# Mutating a minibinder against a DUF4194 protein

The starting design is a 66-residue helical minibinder that lies against its target mainly through helix 2, with help from helix 3 and the loop between them. The target is a DUF4194 domain-containing protein from Gammaproteobacteria. All structures and binding effects described here are computed, not measured.

Target sequence: MLTELKNTAQRFDGIEEEQLRSAGYNLLSRQFLHRAKQLHRKHYEVVVRCSKYFIHLMDALNYNLVIEESLGYVGAIPRDFTRRMRIDETLLLLALRKMYDDSVNNFNANDDSTVDIALEDFEHNYQQFTGRELPRTKNDFDALREPFERCGIVDLGEDEDRPEIKRLRIYPTITSLINGDALKIMEGYLKGHDVDTGAQEEEKTEA

Starting binder: MKEKKEAIIEYLKKLLKKTKSEDLKYKLFLAIFLAENFEDDEDGEEVEKMIKYAIKKVKKQLKKEQ

Computed backbone of the complex, before any changes:
């Protein structure tokens, strides 16, 4: 690995060893790096250019490296992630994913593959989807949202045209977050990997 | 209680294979995930309520698709 670090920096003009170290540190500490985020962009570009090095580095650490250039992100996914999410975290993640997929399917994604949803609309759709309300206070909602903001799944900001309107921005990294068997099954259906389940078209009528 | 829970999960997976509506597939995924990952605790009653509601909506939609 140390030899591969040095060799990689020698192979790629304009890439120094410190840039490889810094990109690796940021990839692990942030989990996802986005081309569209200013603080991530230089590290994102290093990971993409030197992807063979980072594939080997992540493999050695028991991570899968995800590189999605068309969606503008890279990510480090632990292979043996055992931390279970709480029910409120799970509900938020699934609601974000559903609304992301709905918007993409309706061709409402931004050029950088992010999806913007007015906070008021998200609150209504969250209740319709889950049957529960988001936390009533801003502080409680911020605390619930913070882990997903830290790893680049969502952020809260202001609408570009009307700054008084708060909106959530959902990043395409949400499509790479796999946790549990149900999430893996949902991922398969949502990516258009239509698993022909055989008799799915044969519906049984019930009284 | 665990045997009843596993029977419900199998039923939900069967409904998932039958439904064509993407909105209902998401609700079934939610119900399955909750049933698999949450034990009987202070939130157990609410989880059961969500599962029952998801089943009702899916069965109503499947009947309309007939």
């Amino acid at each position: 690995m140390l030899t591969e670090l040095k060799n990689t920096a020698q192979r790629f003009d304009g890439i120094e060893e410190e840039q490889l170290r810094s990109a690796g540190y940021n990839l692990l500490s942030r989990q996802f790096l986005h081309r569209a985020k200013q603080l991530h962009r230089k590290h994102y570009e290093v990971v993409v250019r030197c992807s063979k090095y980072f594939i080997h580095l992540m493999d050695a650490l028991n991570y899968n490296l995800v590189i999605e250039e068309s969606l503008g992100y890279v990510g480090a996914i632990p292979r043996d992630f055992t931390r279970r999410m709480r029910i409120d975290e799970t509900l938020l993640l699934l609601a974000l994913r559903k609304m992301y997929d709905d918007s993409v399917n309706n061709f409402n994604a931004n050029d950088d593959s992010t999806v913007d949803i007015a906070l008021e609309d998200f609150e209504h759709n969250y209740q319709q989807f889950t049957g529960r309300e988001l936390p009533r206070t801003k502080n409680d909602f911020d605390a619930l949202r913070e882990p997903f903001e830290r790893c680049g799944i969502v952020d809260l900001g202001e609408d570009e045209d009307r700054p008084e309107i708060k909106r959530l921005r959902i990043y395409p990294t949400i499509t790479s977050l796999i946790n549990g068997d149900a999430l893996k099954i949902m991922e398969g259906y949502l990516k258009g990997h239509d698993v022909d389940t055989g008799a799915q078209e044969e519906e049984k009528t019930e009284a | 209680m665990k045997e009843k829970k596993e029977a419900i999960i199998e039923y939900l997976k069967k409904l998932l294979k039958k439904t064509k509506s993407e909105d209902l597939k998401y609700k079934l995924f939610l119900a399955i995930f909750l049933a698999e990952n949450f034990e009987d605790d202070e939130d157990g009653e609410e989880v059961e309520k969500m599962i029952k509601y998801a089943i009702k909506k899916v069965k109503k939609q499947l009947k309309k698709e007939q």

The binder's Tyr26, Phe29, Leu30, Phe33 and Leu34 cover a largely nonpolar surface that includes target Ile87, Leu91, Phe129 and Met186. Binder Asp23 and Glu46 form salt bridges with target Lys98 and Arg132, respectively. Each mutant is made from the best design so far, the incumbent, and compared with it.

## Leu34→Ala

Binder Leu34, in helix 2, rests against target Ile87. What happens when it shrinks to alanine?

Result: The mutant comes out behind in the prediction, with no reliable pose. Alanine probably leaves a gap where leucine provides nonpolar packing.

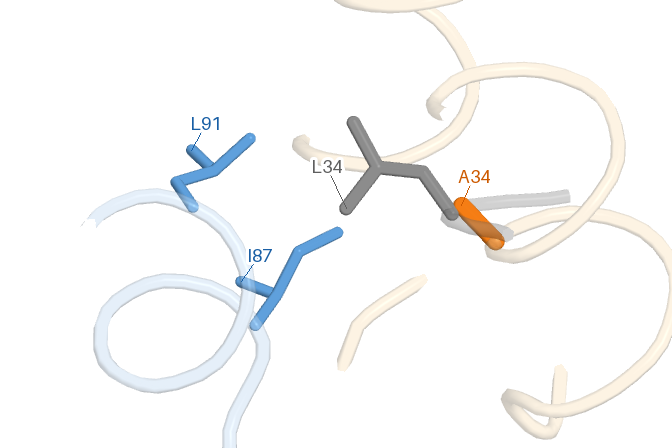
Leu34→Ala near target Ile87 and Leu91, with the old side chain gray, the new one orange and target residues blue. The close-ups each come from a single predicted structure, whose polar contacts are dashed; the description keeps to bonds found in a majority of the models.

## Glu46→Lys

Binder Glu46, in helix 3, forms a salt bridge with target Arg132. What does reversing its charge do?

Result: The change is predicted to destabilize the complex, and the binder's placement becomes uncertain. Lysine would replace an attraction to the arginine with repulsion, a likely cause.

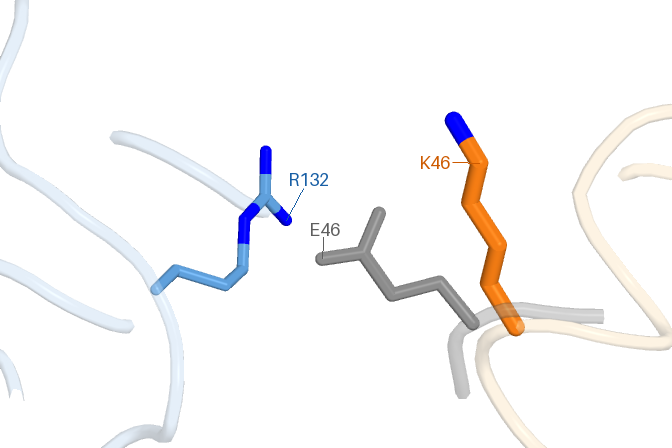
Glu46→Lys beside target Arg132, with the mutant laid onto the earlier pose.

## Lys25→Tyr

Binder Lys25, in helix 2, has no lasting target contact. How does an aromatic ring fare here?

Result: It scores below the incumbent and yields no dependable pose. No lost contact of Lys25 explains this.

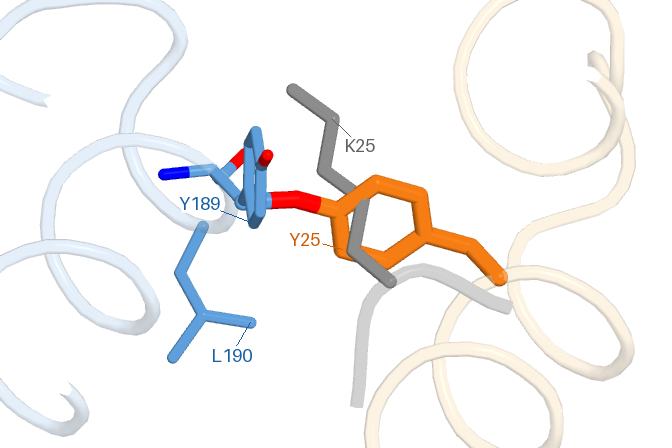
Lys25→Tyr near target Tyr189 and Leu190.

## Tyr53→Trp

Binder Tyr53, in helix 3, makes no consistent target contact. What follows from enlarging its ring?

Result: The mutant comes out far ahead in the prediction and becomes the incumbent. Trp53 lies against target Thr130 and Gly131, and the pose shifts. Binder Tyr26, Phe29 and Phe33 all gain contact with target Leu94, Tyr26 through a backbone hydrogen bond. Among the losses are the Asp23 salt bridge and Tyr26's hydrogen bond to target Asp101. The broad indole probably reaches surface that tyrosine cannot, helped by glycine's lack of a side chain.

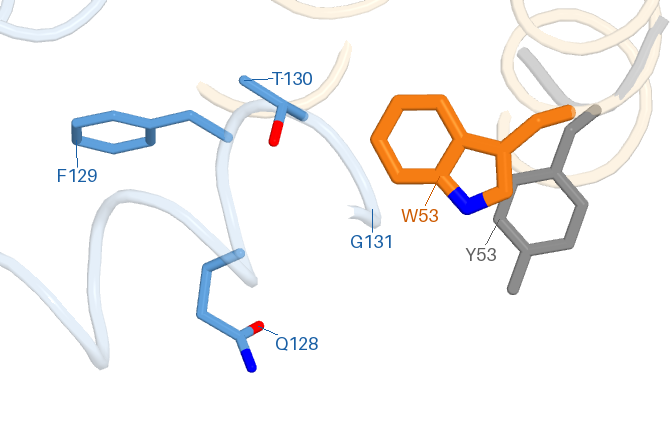
Tyr53→Trp beside target Gln128, Phe129, Thr130 and Gly131, with the old binder laid onto the new pose.

## Lys14→Trp, Tyr26→His and Asp43→Trp

Binder Lys14, in helix 1, has no regular target contact. Tyr26 bonds to the backbone of target Leu94 and leans on target Lys98 and Phe129, while Asp43, in helix 3, now touches target Ile87. How do these mutations combine?

Result: The mutant scores far below the incumbent, without a trustworthy pose. Histidine may be too short to replace tyrosine, or tryptophan too bulky at 43, but the effects cannot be separated.

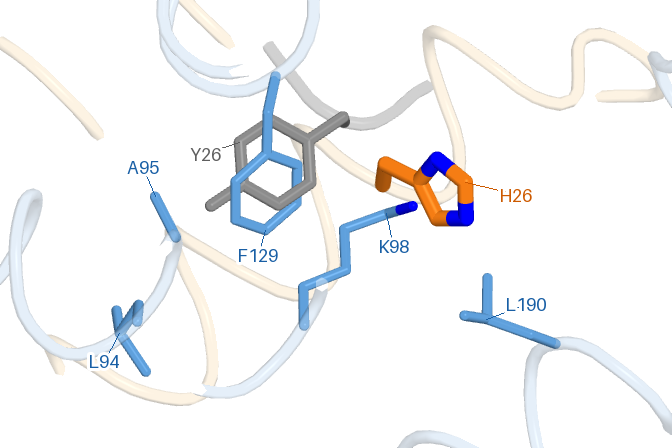
Tyr26→His among target Leu94, Ala95, Lys98, Phe129 and Leu190.

## Lys18→Pro, Phe33→Leu and Glu36→Met

Binder Lys18, in helix 1, makes no stable target contact. In helix 2, Phe33 meets target Thr90, Leu94 and Ala182, and Glu36 grazes that same alanine. What is the joint effect?

Result: The prediction is about level, so the incumbent stays. Leu33 loses target Ala182, Met36 covers it along with target Asp181, and Pro18 stays clear. The pose shifts, restoring the Asp23 salt bridge but breaking backbone hydrogen bonds made by binder Tyr26 and Lys27. Gains and losses may cancel.

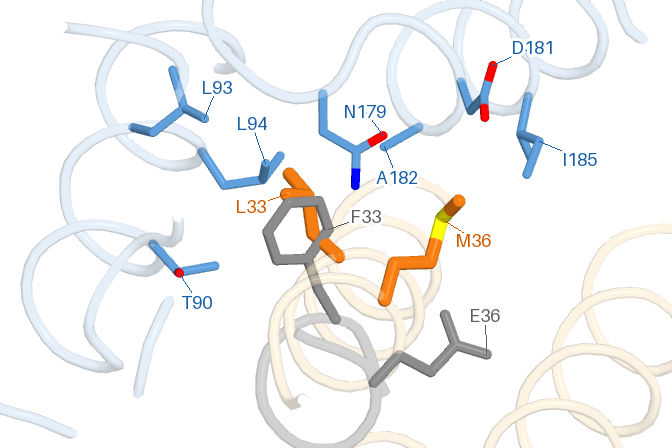
Phe33→Leu and Glu36→Met near target Thr90, Leu94, Asp181 and Ala182.

## Thr19→Val

Binder Thr19 sits in the loop before helix 2, without steady target contact. Does swapping its hydroxyl for a methyl matter?

Result: The mutant falls behind in the prediction. Val19 also stays off the target, so the effect is probably indirect. Binder Tyr26 loses its bond to target Leu94, and Asp23 regains its salt bridge but sits near the like-charged target Asp102.

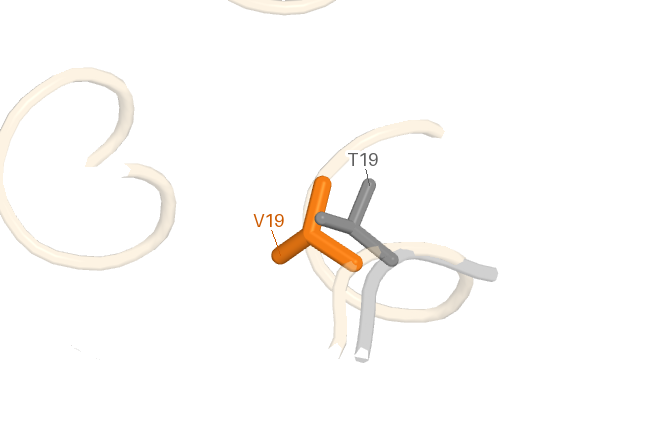
Thr19→Val, with no target residue close enough to draw.

## Asp43→Val

Binder Asp43 touches target Ile87. How does a nonpolar side chain do beside this nonpolar neighbor?

Result: Valine is predicted to destabilize the complex greatly, and no reliable pose emerges. Its branched shape may fit poorly early in helix 3, or the site may need a polar group.

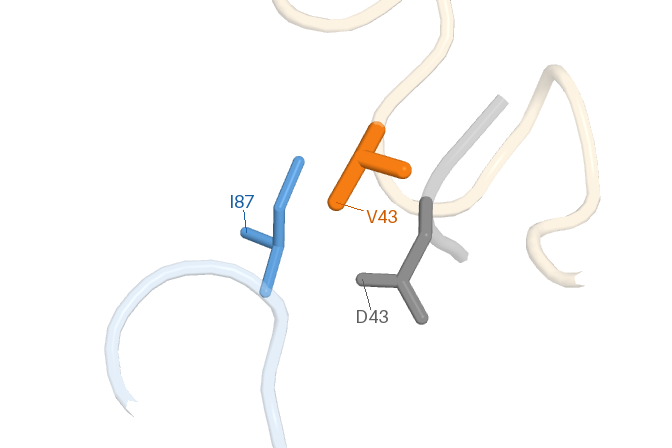
Asp43→Val beside target Ile87.

## Leu30→Ile

Binder Leu30, in helix 2, nestles against target Leu91, Leu94 and Thr130. What does moving its branch point do?

Result: The mutant scores above the incumbent and replaces it. Ile30 keeps target Leu94 and trades the other contacts for target Phe129, while binder Glu46 gains packing against target Ile87 and Arg132. Since the two side chains are the same size, a better match of shape is the likely reason.

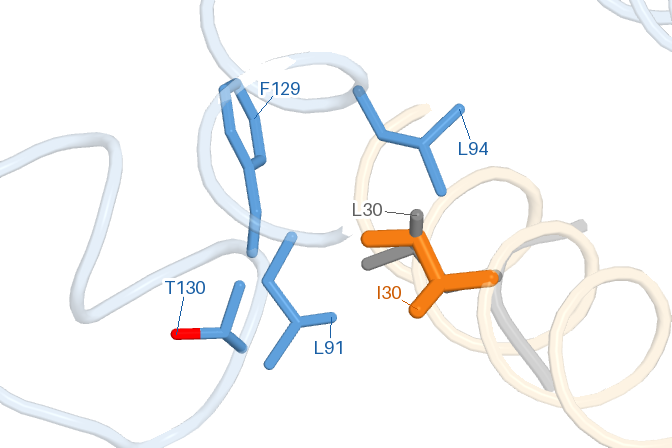
Leu30→Ile among target Leu91, Leu94, Phe129 and Thr130.

## Thr19→Val, Glu22→Ser and Lys27→Ile

Binder Thr19 remains off the target. In helix 2, Glu22 brushes target Tyr189 and His193, and Lys27 hydrogen-bonds to the backbone of target Gln128. What happens when all three change?

Result: Together they are predicted to stabilize the complex, and all are carried forward. Binder Ile27 and Asp23 now press against target Phe129, Ser22 just reaches target Lys98, and Val19 has no lasting contact. Covering the phenylalanine ring is a plausible reason, though no single mutation can be credited. Val19, unfavorable alone in an earlier background, may simply be a passenger.

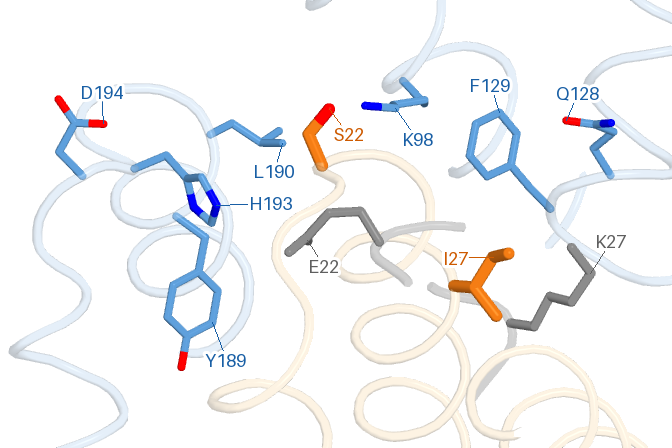
Lys27→Ile and Glu22→Ser near target Lys98, Gln128, Phe129, Tyr189 and His193.

## Phe38→Leu

Binder Phe38, in the loop after helix 2, lies over target Arg86, Ile87 and Thr90. How much does its ring matter?

Result: The mutant scores about even, and the incumbent stands. Leu38 keeps only target Ile87, but binder Asp43 gains a hydrogen bond to that residue's backbone and Lys25 reaches target Leu190, perhaps compensating.

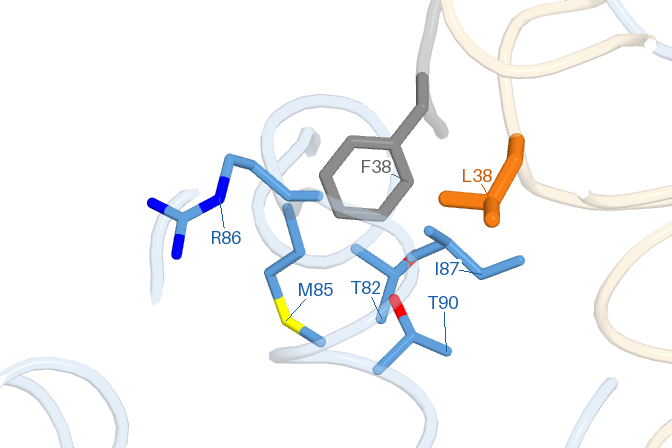
Phe38→Leu near target Met85, Arg86, Ile87 and Thr90.

## Asp43→Asn

Binder Asp43 still rests on target Ile87. What if it keeps its shape but loses its charge?

Result: The prediction hardly moves, and Asp43 is retained. Asn43 makes the same contact, and binder Phe38 adds target Met85. Taken with the valine mutant, this suggests that shape or polarity matters more here than charge.

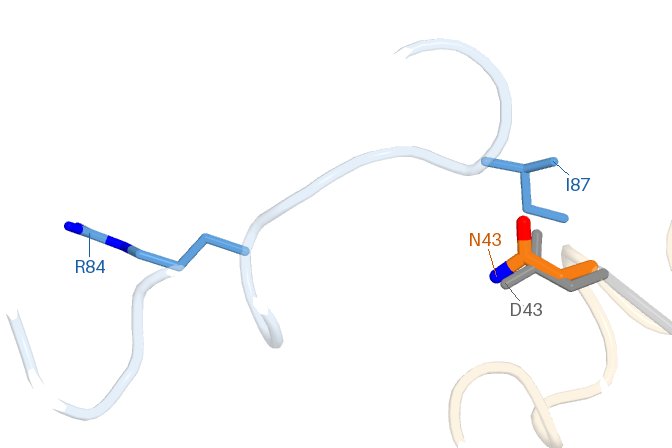
Asp43→Asn beside target Arg84 and Ile87.

## Lys20→Leu, Glu46→Tyr and Trp53→Ser

Binder Lys20, in a loop, has no persistent target contact. Glu46 touches target Ile87 and pairs with target Arg132, while Trp53 spans target Phe129, Thr130 and Gly131. How does this combination compare?

Result: It comes out behind in the prediction. Tyr46 loses the salt bridge but adds target Leu91 and a hydrogen bond to the backbone of target Thr130. Leu20 and Ser53 stay off the target, and binder Met50 loses target Leu91 and Arg132. Removing the tryptophan and the acid probably outweighs the new contacts, though neither is isolated here.

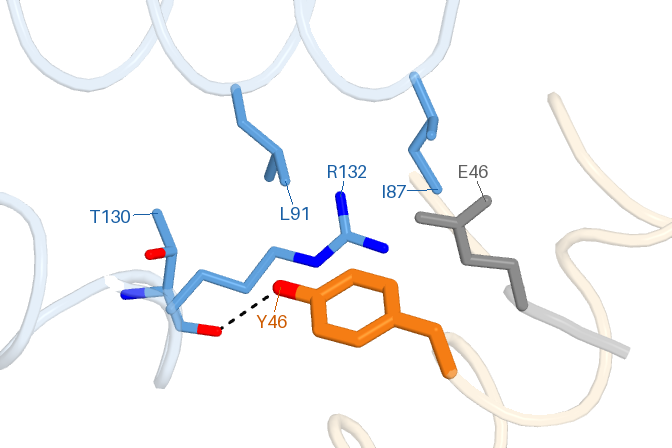
Glu46→Tyr among target Ile87, Leu91, Thr130 and Arg132.

## Leu16→Met

Binder Leu16, in helix 1, leans on target Tyr189. What does a more flexible nonpolar chain do?

Result: Predicted stability is essentially unchanged, so Leu16 stays. Met16 meets the same ring, which apparently accepts either shape.

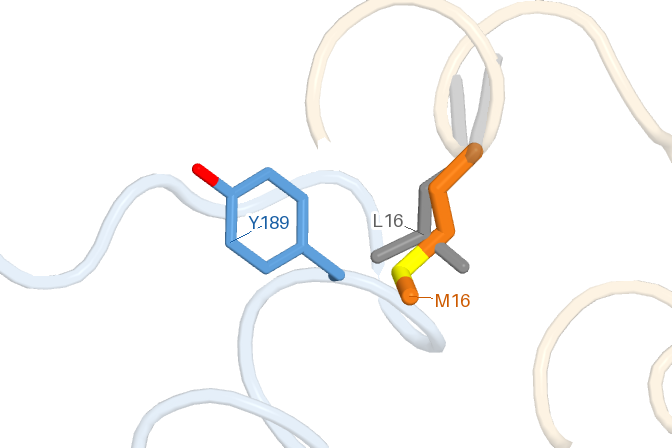
Leu16→Met beside target Tyr189, with the old binder laid onto the new pose.

## Lys25→Phe

Binder Lys25 has no regular target contact in the incumbent. How does a ring without tyrosine's hydroxyl fare?

Result: Phenylalanine scores below lysine. It reaches target Ile185 and Tyr189, but binder Tyr26 loses target Phe129. Both rings tried here are unfavorable, perhaps because their bulk disturbs how helix 2 sits.

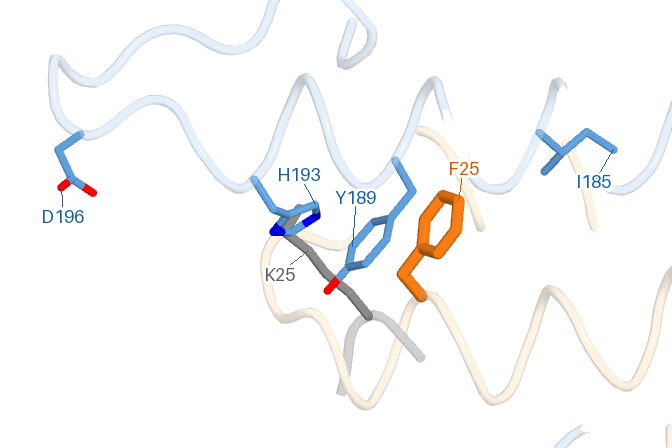
Lys25→Phe near target Ile185, Tyr189, His193 and Asp196.

## The final design

The best design carries Thr19→Val, Glu22→Ser, Lys27→Ile, Leu30→Ile and Tyr53→Trp. It comes out far ahead of the start in the prediction, with a confidently modelled interface.

Final binder: MKEKKEAIIEYLKKLLKKVKSSDLKYILFIAIFLAENFEDDEDGEEVEKMIKWAIKKVKKQLKKEQ

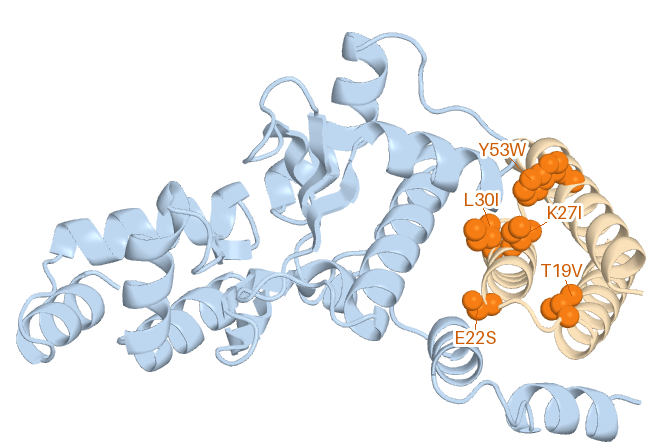
The final complex, with the target pale blue, the binder pale orange and side chains that differ from the start as orange spheres.

## What this target wants from a binder

The predictions favor close nonpolar packing around target Leu94 and Phe129, supplied by binder Tyr26, Ile27, Ile30 and Phe33, with Phe29 on target Ala182 and Met186. At 30, isoleucine is preferred to leucine. The clearest gain comes from tryptophan at 53, whose broad ring covers target residues 129 to 131, next to binder Met50.

Around this patch, they favor an acid at binder position 46 facing target Arg132, a small polar residue at 43 and leucine over alanine at 34. Binder Asp23 also pairs with target Lys98, though it is never mutated. Position 16 tolerates methionine, and 38 tolerates leucine.

The predictions argue against a positive charge at 46, valine at 43, aromatic rings at 25 and valine at 19 on its own.